Side-chain swaps in a minibinder against a DUF211 protein

The target was the DUF211 domain-containing protein from Candidatus Bathyarchaeota.

Target sequence: MERSVIRRLVLDVLKPHEPSLPEFASHVCKTPGVNSVNVMLVEMDEKTESLRVIVEGDEIDFELLKKNLGECGAVIHSVDEVVVSRPVPEGSRS

Starting binder: SKREEILRLLLSGDEEAMREFMAEEFRIPEGIDDRAVKRLQARAQVLTGLYFKEAASASEEEKRELAEEYAGALMELLDAFAEAERRQ

Predicted complex (target, then binder):
Amino acid sequence: MERSVIRRLVLDVLKPHEPSLPEFASHVCKTPGVNSVNVMLVEMDEKTESLRVIVEGDEIDFELLKKNLGECGAVIHSVDEVVVSRPVPEGSRS
Amino acid sequence: SKREEILRLLLSGDEEAMREFMAEEFRIPEGIDDRAVKRLQARAQVLTGLYFKEAASASEEEKRELAEEYAGALMELLDAFAEAERRQ
Repeated sequence: MERSVIRRLVLDVLKPHEPSLPEFASHVCKTPGVNSVNVMLVEMDEKTESLRVIVEGDEIDFELLKKNLGECGAVIHSVDEVVVSRPVPEGSRS
Repeated sequence: SKREEILRLLLSGDEEAMREFMAEEFRIPEGIDDRAVKRLQARAQVLTGLYFKEAASASEEEKRELAEEYAGALMELLDAFAEAERRQ
């Protein structure tokens, strides 16, 4: 009965020039289970931008995250880091 | 030719059919973990989405011009993908 949750992801993401980085980051941050999003522009060309995206949260739903990225026209082409952990036992967080 | 098929699919307006075609053409064989190959596949996906987004509000004349531009770009990606795959 081992349950693990994703706490952190480092992603290589390709997106169109719109939406802007602030808008994109805000949209991704609305994903349930996500607490913070850091987005860094790595390079850009005529139609696309390569981004390093760091997502942290308590229980990140990777499939929902991919869906929300897709709503911006973005694609994950690499997952460079994943941090998983066991959930914190109820009552130890207070 | 593949360029003609891409152009036909873009002009058809059938995004699902176009994405199915691209998924097959940019299929990465199992066991391949090549960042460059994955990046080419991702770029093709982003460009496909951009085309249909732009085409949604385009006149028929504008749509033809867009489709020619994107077909060219997608063919360049497909050629690069084929070359990268051969080096596997």

All structures and binding effects described here were computed, not measured.

Round 1. L47→Q + E69→R was compared with the starting design, and its predicted binding was worse. Binder Q47 still lay against target K47, but R69 lost the salt bridge that glutamate had made to that lysine. Binder R43 also lost its hydrogen bond to target T48. Reversing a charge beside a lysine plausibly contributed.

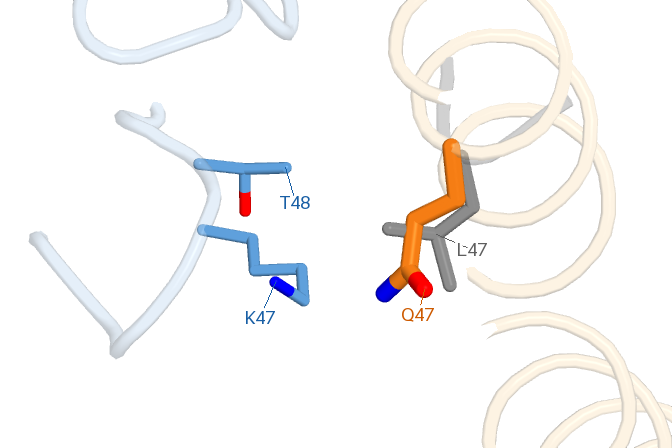
L47→Q near target K47 and T48, with the old side chain gray, the new one orange and target residues blue. Only one of the repeated predictions is pictured each time, with dashes for its possible hydrogen bonds; the text follows the consensus of the predictions, so the two can differ.

Round 2. R39→T + A42→H + E69→Y was predicted to lose much of its affinity. On binder helix 3, R39 had rested against target H77, and A42 against V75 and H77. The variant could not be placed reliably, so crowding by the larger histidine was only a possible explanation.

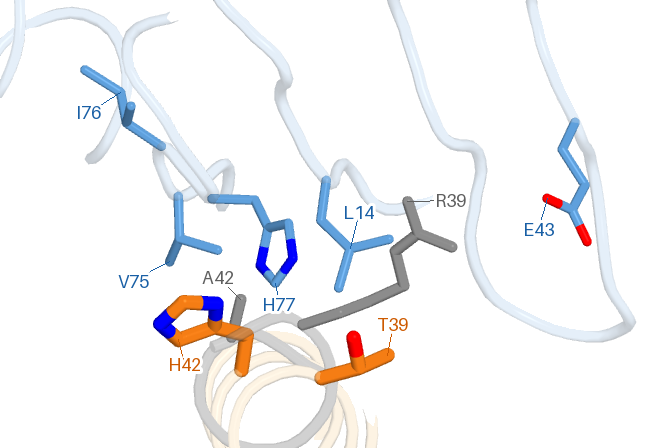
A42→H and R39→T near target L14, E43, V75, I76 and H77.

Round 3. With A42→T + R43→V, modelled affinity fell sharply. Binder R43 had touched target L14, paired with D45 and hydrogen-bonded to T48. Valine offered neither that reach nor that charge, but no dependable complex emerged, and its effect could not be separated from the threonine's.

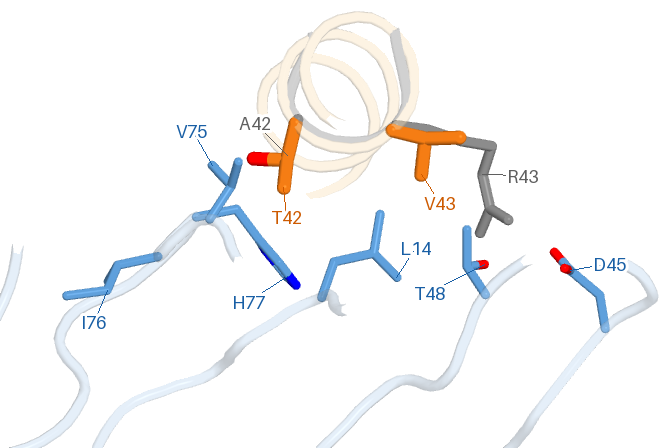
R43→V and A42→T, overlaid on the earlier design's pose, near target L14, D45, T48, V75 and H77.

Round 4. R39→S + R43→S was judged far worse in predicted binding than the best design so far. The binder's placement was again uncertain. Two short, neutral serines probably could not replace the arginines' contacts with target H77, L14 and D45.

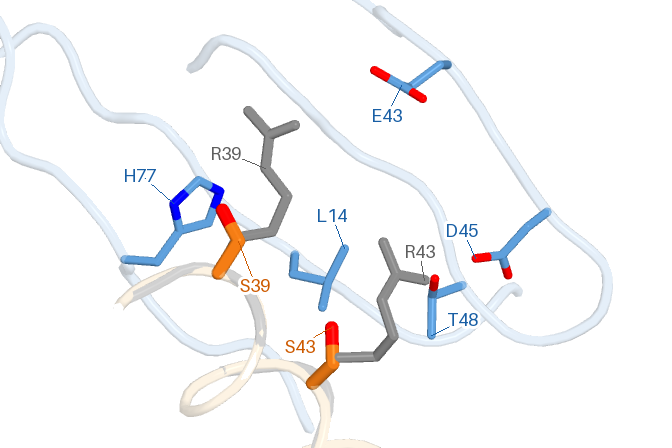
R43→S and R39→S, overlaid on the earlier design's pose, near target L14, E43, D45, T48 and H77.

Round 5. R39→L + A42→S was expected to bind far more weakly. Binder L39 kept the contact with target H77, but S42 only grazed L14, V75 and H77, and binder R43 lost its bond to target T48. A polar hydroxyl may have been a poor substitute where alanine had fitted snugly.

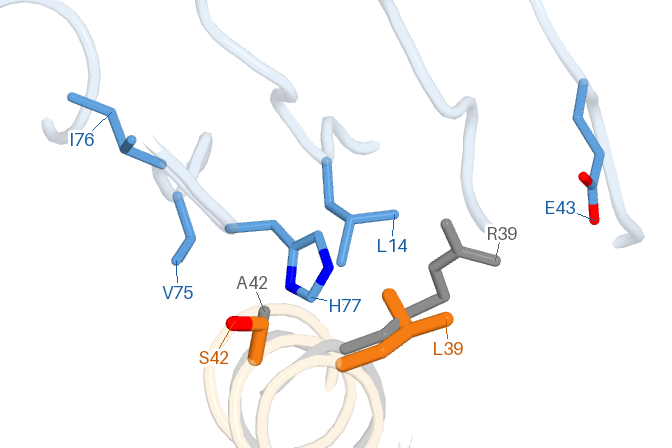
A42→S and R39→L near target L14, E43, V75, I76 and H77.

Round 6. Where Q45→V + L47→W was made, computed affinity dropped steeply. Binder V45 still met target V75, and W47 still met target K47, while the bond from binder R43 to target T48 disappeared. These modest contact changes did not explain so large a loss.

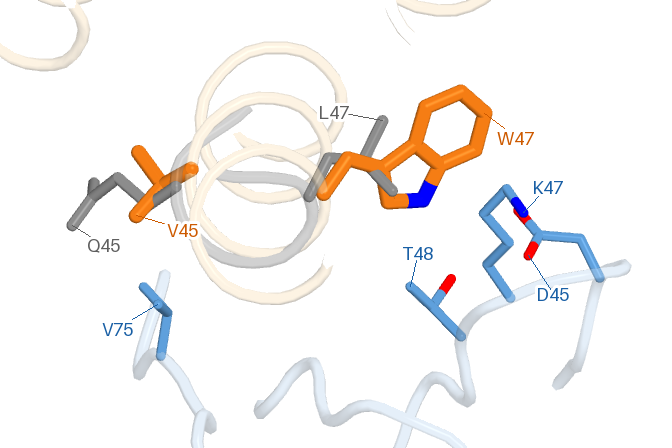
L47→W and Q45→V near target D45, K47, T48 and V75.

Round 7. Against the best design so far, R39→D + E69→G had far worse predicted binding. Binder D39 touched and hydrogen-bonded to target H77, and binder L50 gained contact with target K47, but G69 gave up the salt bridge to that lysine. Glycine also tends to loosen helices, and aspartate may have been unwelcome near target E43.

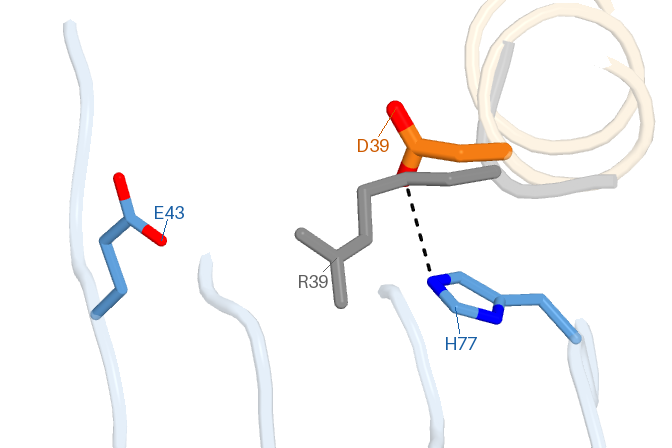
R39→D near target E43 and H77.

Round 8. R43→K + L50→A was predicted to lose affinity. Binder K43 kept the salt bridge to target D45 but let go of L14 and T48, while A50 scarcely reached target P16, which leucine had covered. New contacts from binder V46 to target K15 and binder E69 to target K47 apparently did not compensate.

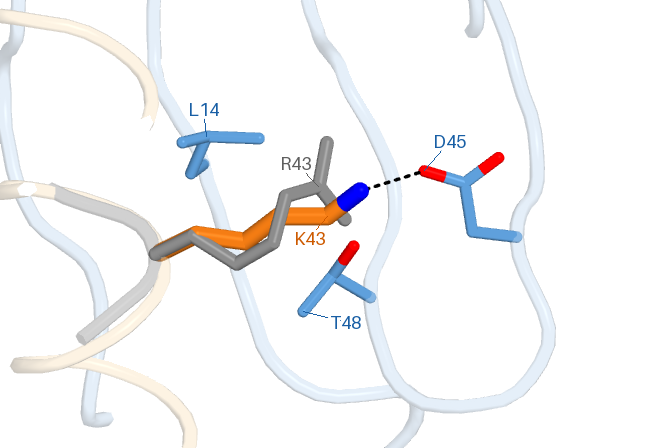
R43→K near target L14, D45 and T48.

Round 9. With A42→I + V46→L, modelled affinity plunged. Binder V46 had nestled among target L14, P16, T48 and V75, next to the site of binder A42. No trustworthy arrangement was found for the variant. Both replacements were nonpolar but larger, suggesting that this patch had little spare room.

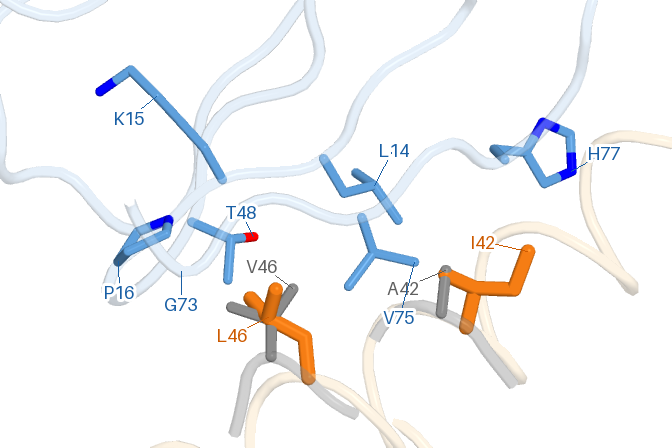
V46→L and A42→I near target L14, P16, T48, V75 and H77.

Round 10. K53→R + A73→S was set against the best design so far, and its predicted binding was better. Binder K53 had held no lasting contact, whereas R53 hydrogen-bonded to the backbone of target E18 and C72. Arginine's broad, donor-rich tip was the likelier contributor, since binder position 73 made no steady contact either way. Both swaps were carried forward.

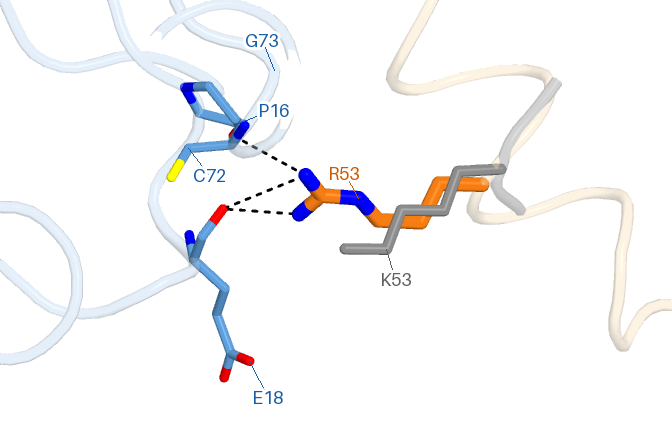
K53→R near target P16, E18, C72 and G73.

Round 11. A17→G + E76→R was expected to weaken binding. Neither binder position, on helices 2 and 4 respectively, engaged the target steadily before or after, so contacts offered no explanation. Glycine may have destabilized its helix.

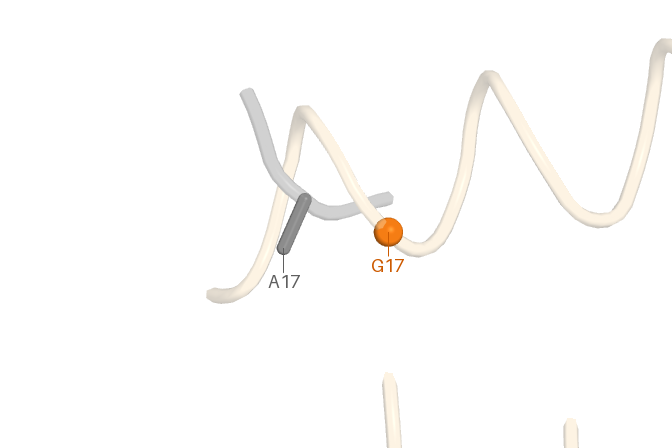
A17→G, with no target residue close enough to be drawn.

Round 12. Where K38→R + R39→K was made, predicted affinity climbed. In the best design so far, R39 only brushed target H77. K39 settled against it, formed a salt bridge with target E43 and hydrogen-bonded to S50, suggesting that lysine placed its charge more suitably. Binder position 38 merely skimmed H77 before and after. Both swaps were kept.

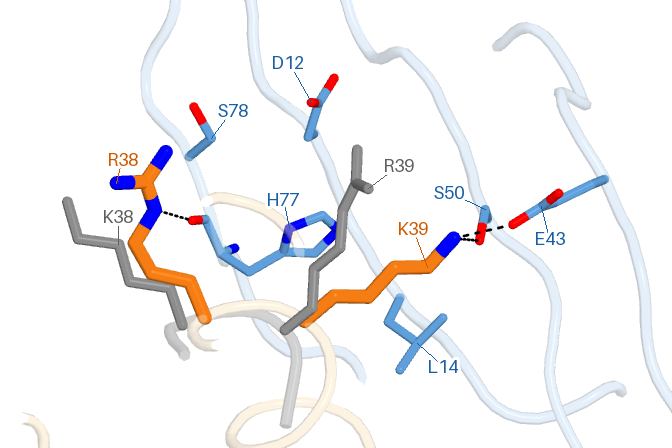
R39→K and K38→R near target D12, L14, E43, S50, H77 and S78.

Round 13. L47→E + R53→F was judged worse in modelled binding than the best design so far. Binder E47 still leaned on target K47, but F53, with no side-chain hydrogen-bond donor, lost the links to target E18 and C72. That loss probably mattered, although binder R43 also released target T48.

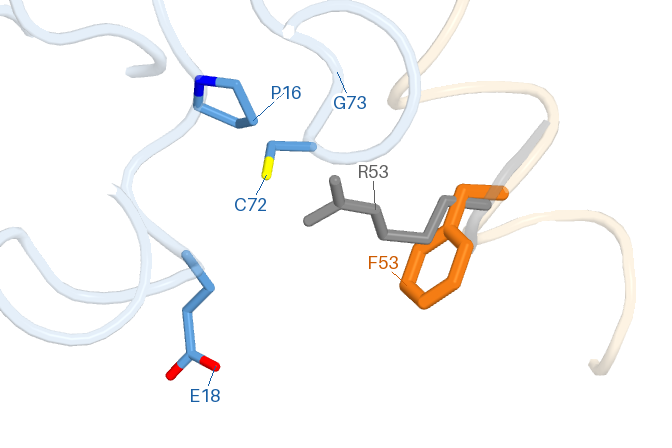
R53→F near target P16, E18, C72 and G73.

Round 14. R43→K + L47→V + E85→L was predicted to gain affinity. Binder K43 held target L14 and D45 without the T48 bond, V47 stayed against target K47, and position 85 still had no steady partner. Binder K39 gained target L14 but lost S50, and binder V46 gained target K15. All three swaps were kept, though none could be credited alone. Lysine was thus tolerated at 43, casting suspicion on L50→A in round 8, although the surrounding sequence differed.

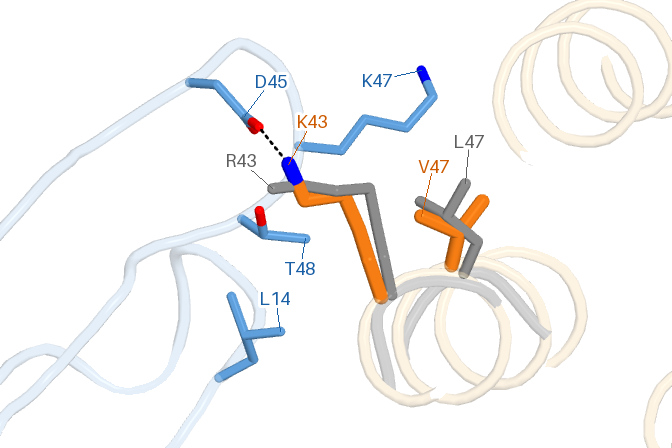
R43→K and L47→V near target L14, D45, K47 and T48.

Round 15. With K39→I + V46→S, computed affinity fell a long way, and the complex could not be modelled with confidence. Isoleucine lacked the charge that had paired binder K39 with target E43. Serine presumably offered too little nonpolar surface for target L14, P16 and V75.

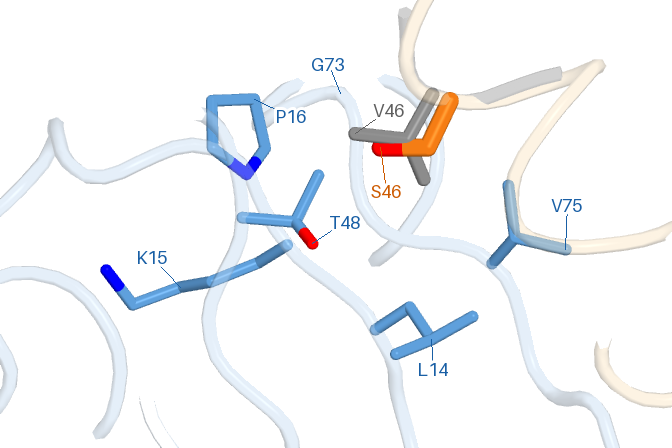
V46→S near target L14, K15, P16, T48, G73 and V75.

Round 16. Compared with the best design so far, R38→P + Q45→L + V47→I had far worse predicted binding. Binder L45 and I47 preserved contacts with target V75 and K47, but P38 lost the hydrogen bond that R38 by then made to the target H77 backbone. Binder R35 lost its salt bridges to target D12 and D80, and binder K39 traded target E43 for D12 and S50. Proline may have distorted helix 3.

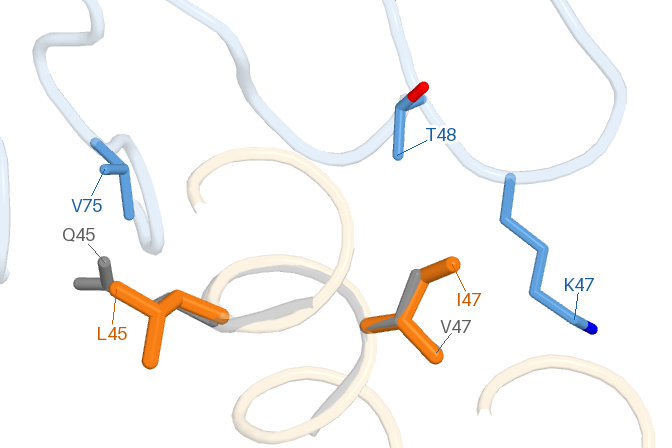
V47→I and Q45→L near target K47, T48 and V75.

The best design overall came from round 14 and carried K38→R + R39→K + R43→K + L47→V + K53→R + A73→S + E85→L. Its predicted binding was far better than the starting design's, and its interface was modelled confidently.

Final binder: SKREEILRLLLSGDEEAMREFMAEEFRIPEGIDDRAVRKLQAKAQVVTGLYFREAASASEEEKRELAEEYAGSLMELLDAFAEALRRQ

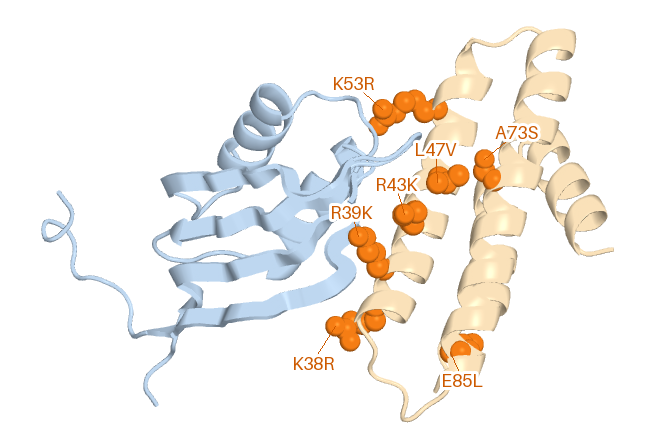
The whole final complex, with the target pale blue, the binder pale orange and side chains that differ from the start as orange spheres.

For this target, the predictions favored a binder helix 3 with a compact nonpolar center flanked by positive side chains. At the center, binder A42 and V46 fitted the patch formed by target L14, P16, V75 and H77, supported by binder Q45 against V75 and binder L50 against P16. Binder V47 and Y70 rested on target K47, whose charge was met by E69 from binder helix 4.

Around that center, the favored pairings were binder R35 with target D12 and D80, binder K39 with target E43, and a lysine or arginine at binder position 43 with target D45. Arginines at binder positions 38 and 53 supplied hydrogen bonds to the target's backbone.

The predictions disfavored designs with larger or polar residues at binder positions 42 and 46, no positive charge at 39, 43 or 53, or no acid at 69. Nonpolar replacements at 45, tryptophan at 47, alanine at 50, and glycine or proline within helices also accompanied predicted losses. Because every round combined swaps, these preferences remained inferences from groups of changes.